Mutational analysis of a nanobody designed against an acyl carrier protein

The target was an acyl carrier protein from Micromonospora, with the sequence: MNEIIADLMKVVTDITEGEVQPDPAQTGDDSIRNLGLNSLRMLNFLVTVEDMFGIEWEDDLPESVLGSFEQMARYITEQRDVQYA

The starting nanobody, numbered sequentially along its chain, was: QVQLQESGGGLVQAGGSLRLSCAASERLFKRGVIGWFRQAPGREREFLAQILGLGGFIYYAESVKDRTTISRDNAKNTVYLEMNNLNADDTGIYFCAALTISRETYSVGVAYWGQGTQVTVSS

Here is the predicted structure of the unmutated complex.
């Protein structure tokens, strides 16, 4: 299991105070979108993730990336690799 | 400084539709949450719909979701609100707003209000 994905799922649980608890088996396409977070919870999630991993979301990232745990983890990994370069 | 500007209000006949525009600064449009609210005379502002620029995630108030659409035009940094089947109770001032969430309390707040645009529904 990708450690980054586990961290992302914990952030969802924390910001929703346990109301939304992601299924660890559901990590693919739309896995974040299907959680049904409203726009403000989604913003809180995205900002929290930026702070946690020390990254910045690019302005025009599509919902297909930001709506999937696997794609988000890939983006985070790529961004952190650039920072260490 | 003006961060949000509504337009498209006016007089509408009952049973008709409205389409409002909210021109936003590039940063608010692309990264913020823009919401639509309305206020009838003597009442509190009522949340209608919101959209997050990152990813385009949308949320509607339950009371209006069956007749309301929020959308955006990325080329113009503009968010739209469409509402159908209007009646007299839809009369009021419609505002767009930039929304925030407090990390400490998880409460919703408004960082910036637009000036508002009047919608009047005639019977």
């Amino acid at each position: 299991m990708n450690e980054i994905i586990a961290d992302l799922m914990k952030v969802v649980t924390d910001i929703t105070e346990g109301e939304v608890q992601p299924d660890p088996a559901q990590t693919g396409d739309d896995s974040i979108r299907n959680l049904g977070l409203n726009s403000l919870r989604m913003l809180n999630f995205l900002v929290t993730v930026e702070d946690m991993f020390g990254i910045e979301w690019e302005d025009d990232l599509p919902e297909s990336v930001l709506g999937s745990f696997e794609q988000m983890a890939r983006y985070i990994t790529e961004q952190r690799d650039v920072q260490y370069a | 400084q003006v961060q949000l500007q509504e337009s498209g209000g006016g007089l509408v006949q009952a049973g008709g539709s409205l389409r409002l525009s909210c021109a936003a600064s590039e940063r608010l449009f692309k990264r913020g949450v823009i919401g639509w609210f309305r206020q009838a005379p003597g009442r509190e502002r009522e949340f209608l719909a919101q959209i997050l620029g990152l990813g385009g995630f949308i949320y509607y108030a339950e009371s209006v979701k069956d007749r309301t659409t929020i959308s955006r035009d990325n080329a113009k940094n503009t968010v739209y609100l469409e509402m159908n089947n209007l009646n007299a109770d839809d009369t009021g001032i419609y505002f767009c707003a930039a929304l925030t969430i407090s990390r400490e309390t998880y409460s919703v707040g408004v960082a910036y209000w637009g000036q508002g645009t009047q919608v009047t529904v005639s019977s």

All structures and effects were computed rather than measured, with each design judged by comparing predicted interface scores.

The first design combined L54T and G55R in CDR2, and the modelled interaction became weaker. L54 had rested against target L46, W57 and D59, while G55 grazed target L61, E63 and L66. The variant could not be placed reliably. Either a lost hydrophobic contact or crowding by arginine could have been responsible.

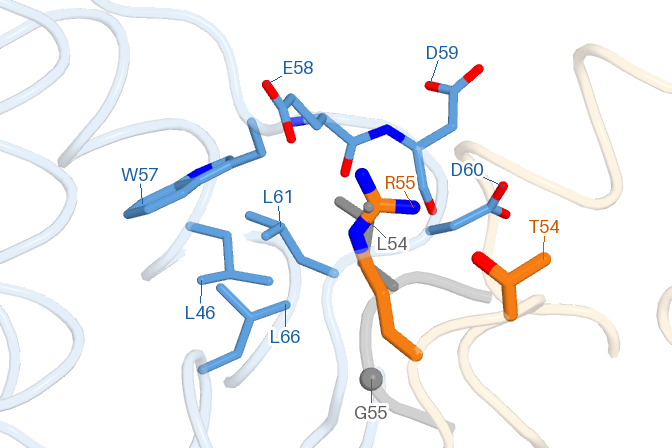
L54T and G55R laid onto the earlier pose near target L46, W57, D59 and L66, with old side chains gray, new ones orange and target residues blue. Each close-up shows one of several predicted models, with close polar atoms joined by dashes; a bond that most other predictions lack is treated as absent in the text.

With I58V in CDR2 and Y106R in CDR3, the score was essentially unchanged. Both isoleucine and valine only brushed target S39. The arginine came near target V47 and T48 as well as N44, but remained as marginal as the tyrosine.

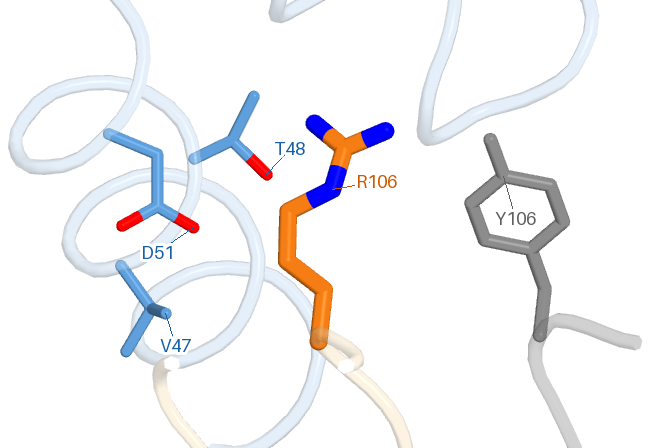
Y106R near target V47, T48 and D51, with the old binder laid onto the new pose.

G32A in CDR1 also made no appreciable difference. Neither residue touched the target consistently. Elsewhere, a new salt bridge from binder R72 to target E63 came with the loss of one from binder R31 to target E50.

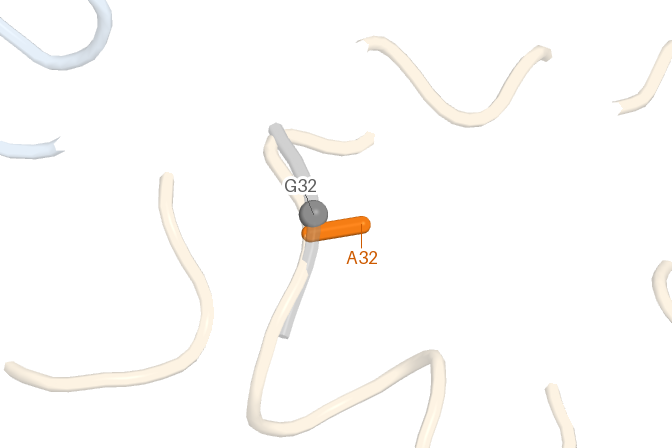
G32A, with no target residue close enough to be shown.

The CDR2 pair G55T and Y59E was inferior by the score. T55 reached target L66, and E59 kept the tyrosine's contact with target N38 while adding hydrogen bonds to S39. However, binder R31 lost its links to target W57 and D59, which may have outweighed these gains.

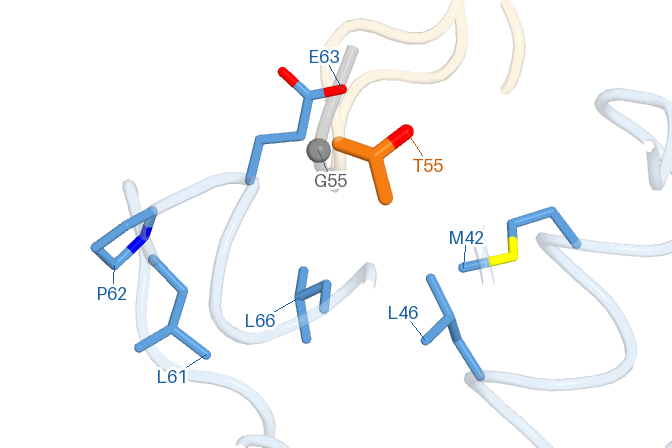
G55T among target M42, L46, E63 and L66.

G55F alone weakened the modelled interaction. The ring settled against target L46 and L66, but binder L54 lost L46, and binder F57 lost both L66 and its backbone hydrogen bond to target S39. The added bulk seemed to displace its neighbors from a hydrophobic patch they already covered.

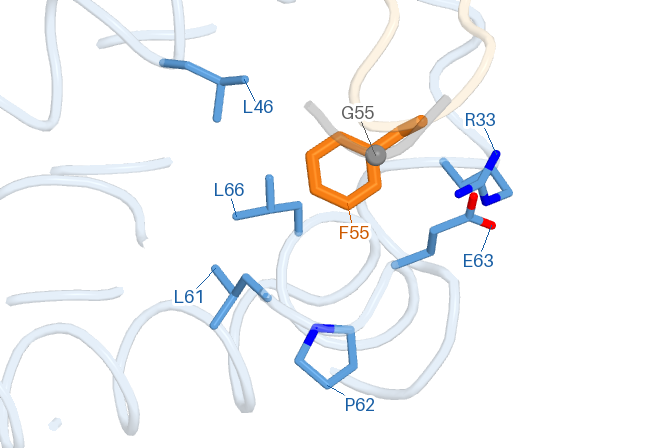
G55F beside target L46, L61, E63 and L66.

I58K left the score about level. Like isoleucine, lysine merely skirted target S39, suggesting that this CDR2 side chain was peripheral enough to tolerate a charge.

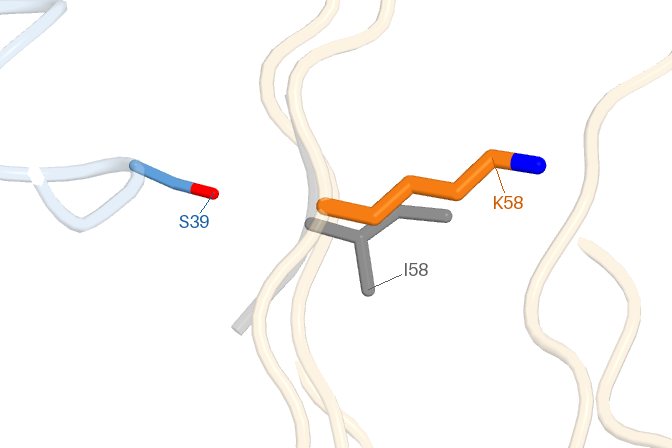
I58K next to target S39.

Combining Q50L in CDR2 with Y106I in CDR3 made the modelled interaction much weaker. Q50 had lain against target S39 and L40, whereas Y106 had scarcely reached target N44. No dependable pose emerged. Losing a polar group beside S39 was a plausible cause, although the two mutations were not separated.

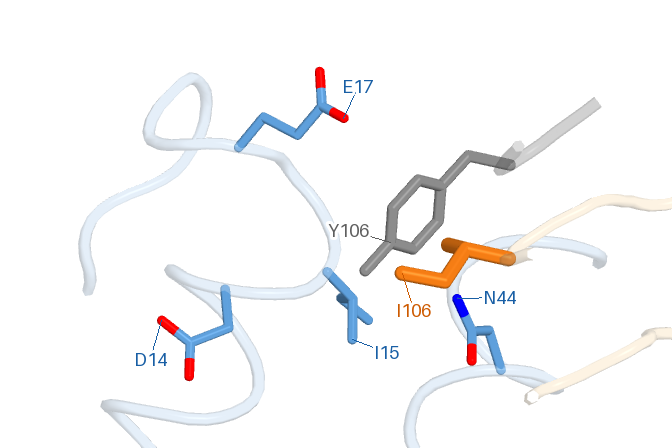
Y106I laid onto the earlier pose near target D14, I15, E17 and N44.

K30M with G32A, both in CDR1, was superior by the score and became the baseline. Methionine lay against target D59 as lysine had, and A32 made no stable contact. Binder Q50 gained hydrogen bonds to the backbone of target S39 and L40, and binder L54 reached target L66. Since G32A alone had been neutral, the gain probably came from K30M or the combination, though the local contacts did not explain it.

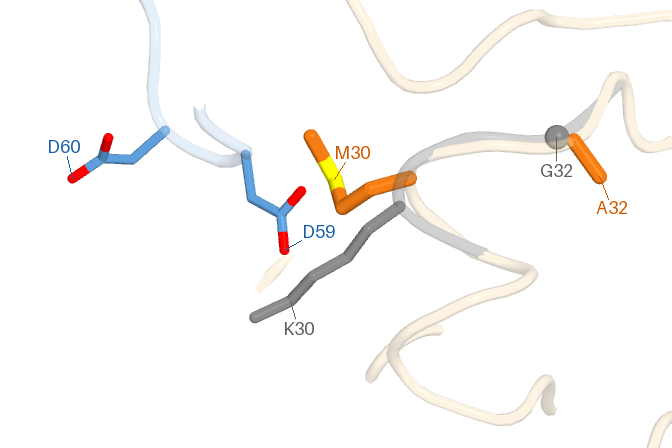
K30M and G32A near target D59 and D60.

Adding G55Y and G56N to this baseline gave a far inferior score. The G55 backbone had hydrogen-bonded to target R33, and G56 had sat at the edge of target R33 and E63. The variant had no reliable placement. Glycine permits backbone angles that other residues disfavor, so the loop may have needed its flexibility as well as its small size.

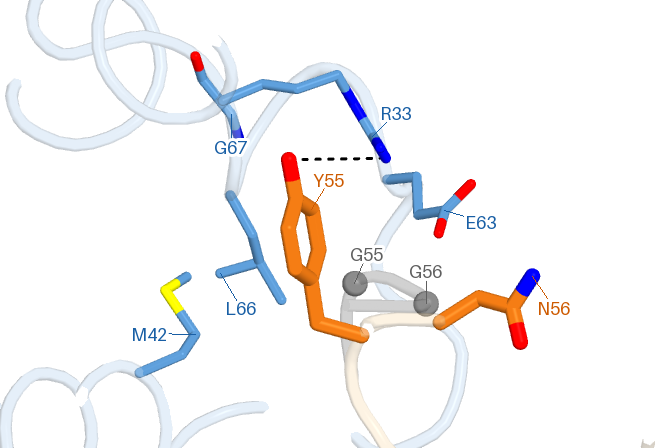
G55Y and G56N near target R33, M42, E63 and L66.

The modelled interaction weakened sharply with R31L in CDR1 and F57E in CDR2. R31 had formed salt bridges with target E50 and D59 and a hydrogen bond to the W57 backbone, whereas leucine offered only nonpolar contact with target L43 and V47. F57 had covered target R33, M42 and L66 and hydrogen-bonded through its backbone to S39, which glutamate only grazed. Charge was thus removed from an acidic region and added to a largely hydrophobic one, and either mismatch could have been costly.

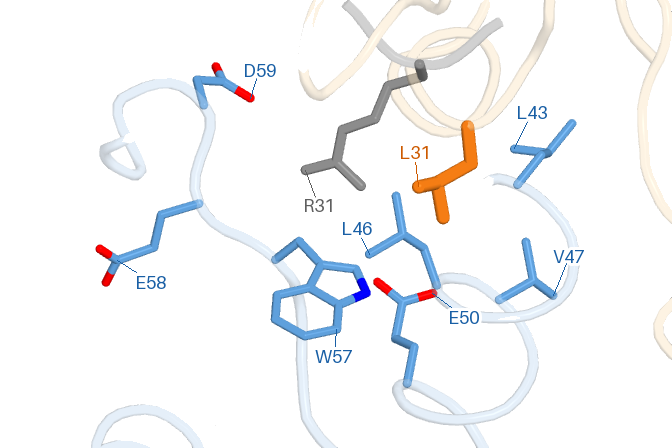
R31L among target L43, V47, E50, W57 and D59.

V110L in CDR3 strengthened the modelled interaction and was carried forward. Neither side chain held a contact with the target, but binder I101 gained target V47, while binder Y106 met target D51 and formed a backbone hydrogen bond to N44. The leucine may have acted indirectly, by adjusting how the loop sat.

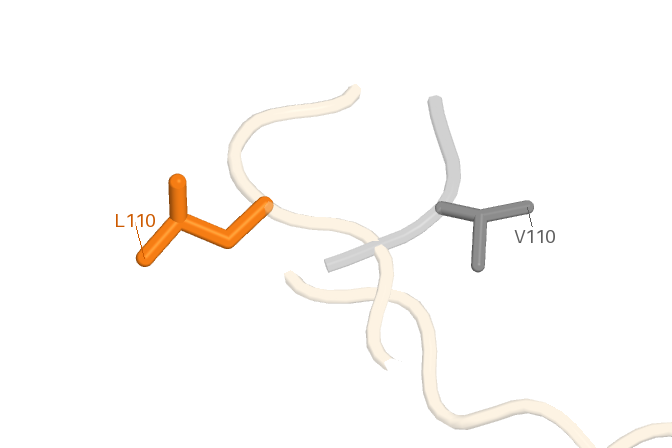
V110L with the old binder laid onto the new pose and no target residue close enough to be shown.

L99A in CDR3 had little effect on the score. Leucine had pressed against target L40, while alanine only approached L40 and L43, so that contact appeared dispensable.

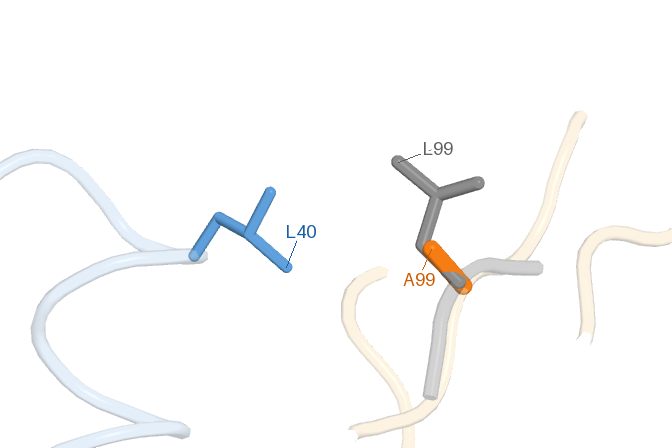
L99A beside target L40.

L52T in CDR2 proved inferior by the score. Leucine had contacted target M42 and L43, and threonine gave up both for S39. The smaller, more polar side chain probably covered this hydrophobic surface poorly.

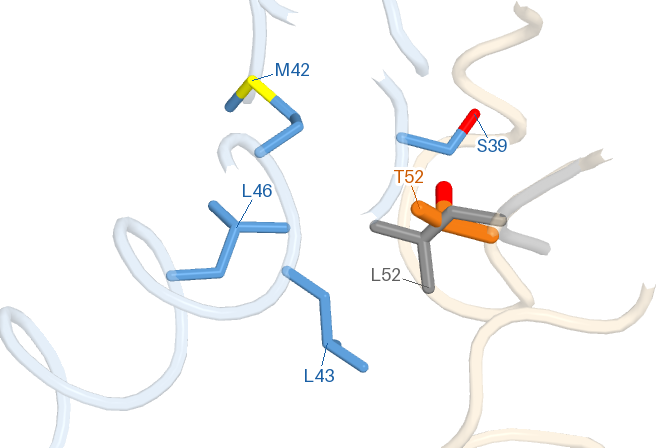
L52T facing target S39, M42, L43 and L46.

With V33I in CDR1, the modelled interaction grew weaker. Isoleucine touched the same target residues as valine, S39, L40 and L43, while binder G55 and F57 lost their contacts with target R33. The extra carbon may have shifted a close fit, but the contacts gave no clear cause.

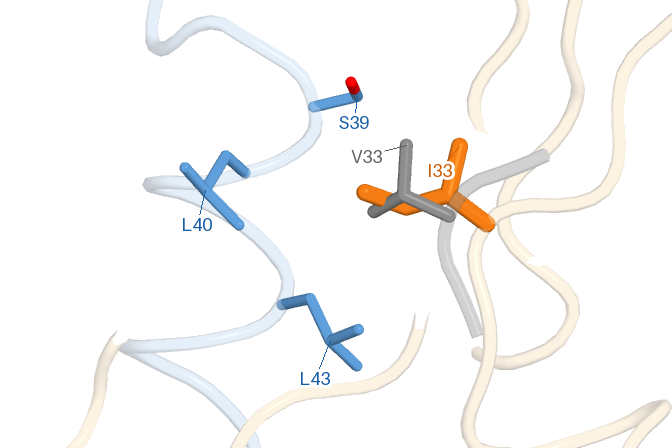
V33I against target S39, L40 and L43.

Y59I in CDR2 likewise scored as inferior. Isoleucine retained the contact with target N38, though binder R31 lost its salt bridge to target D59. A flat aromatic ring may have suited this polar edge better than a branched aliphatic group.

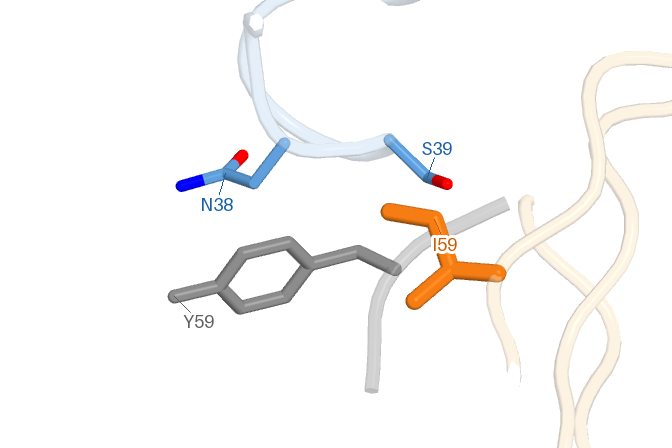
Y59I beside target N38 and S39.

L52I made the modelled interaction stronger and entered the baseline. Isoleucine kept target M42 and L43 and added S39. Binder Q50 exchanged a hydrogen bond to the S39 backbone for one to its side chain, and binder G55 formed a backbone-to-backbone bond with target E63, although the bridge from binder R31 to target D59 was lost. Threonine, also branched at the beta carbon, had reached S39 too, so isoleucine's advantage probably lay in doing so while keeping the hydrophobic contacts.

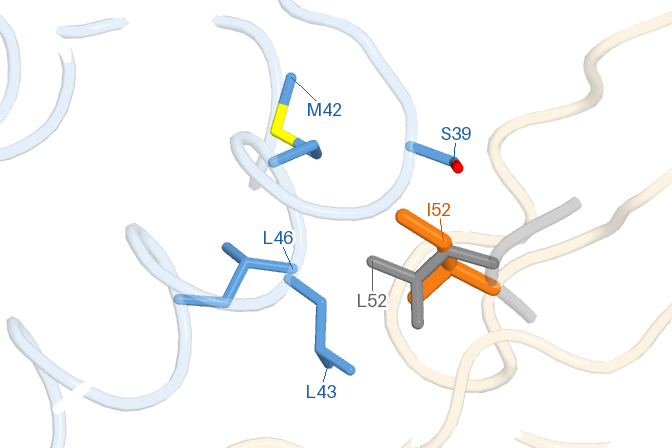
L52I facing target S39, M42, L43 and L46.

Y59A weakened the modelled interaction. The tyrosine now spanned target N38 and S39, whereas alanine hardly reached S39. Together with Y59I, this suggested that the ring provided coverage that smaller side chains could not match.

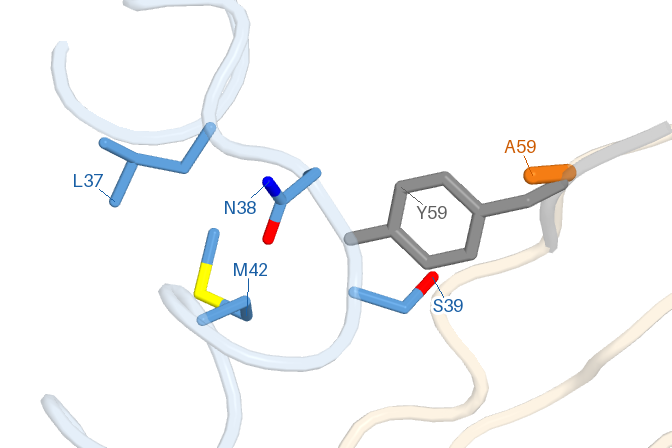
Y59A near target L37, N38, S39 and M42.

S102D in CDR3 left the score much as it was. Neither residue engaged the target steadily, consistent with the added charge lying outside the interface.

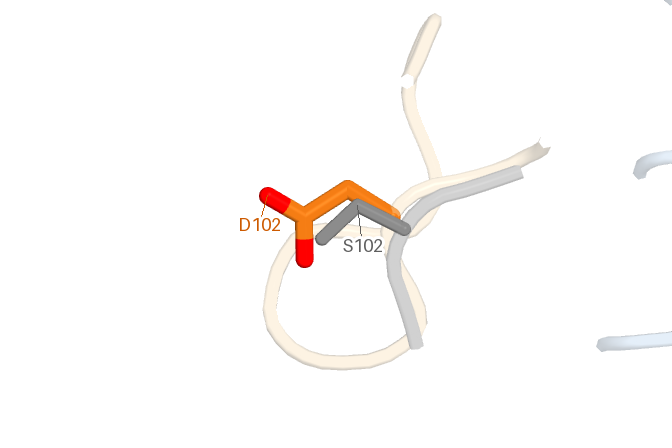
S102D, with no target residue close enough to be shown.

The best design therefore carried K30M, G32A, L52I and V110L. It was far superior to the starting nanobody by the score, and its interface was predicted with confidence. Its sequence was: QVQLQESGGGLVQAGGSLRLSCAASERLFMRAVIGWFRQAPGREREFLAQIIGLGGFIYYAESVKDRTTISRDNAKNTVYLEMNNLNADDTGIYFCAALTISRETYSVGLAYWGQGTQVTVSS

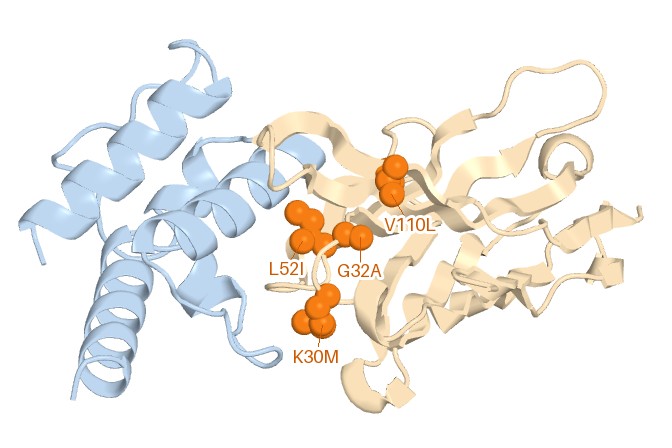
The final complex, with the target pale blue, the binder pale orange and the side chains that differ from the start as orange spheres.

Overall, the predictions favored closely fitted nonpolar side chains over the target's helical surface from S39 to V47 and around L66. In the binder, these were valine at 33, isoleucine at 52 and 101, leucine at 54 and phenylalanine at 57. Polar partners surrounded this core: binder Q50 hydrogen-bonded to target S39, R31 paired with target E50, R103 with target E50 and D51, and Y106 bonded to target N44 and D51. Several of these roles rested on contacts or paired mutations alone. The predictions also favored tyrosine at binder position 59 over target N38 and S39, glycine at 55, methionine at 30 alongside alanine at 32, and leucine at 110, while tolerating the changes tried at 58, 99 and 102. They disfavored adding a side chain at 55, enlarging V33, placing a small polar residue at 52, replacing Y59 with a smaller residue, and removing R31 and F57 together.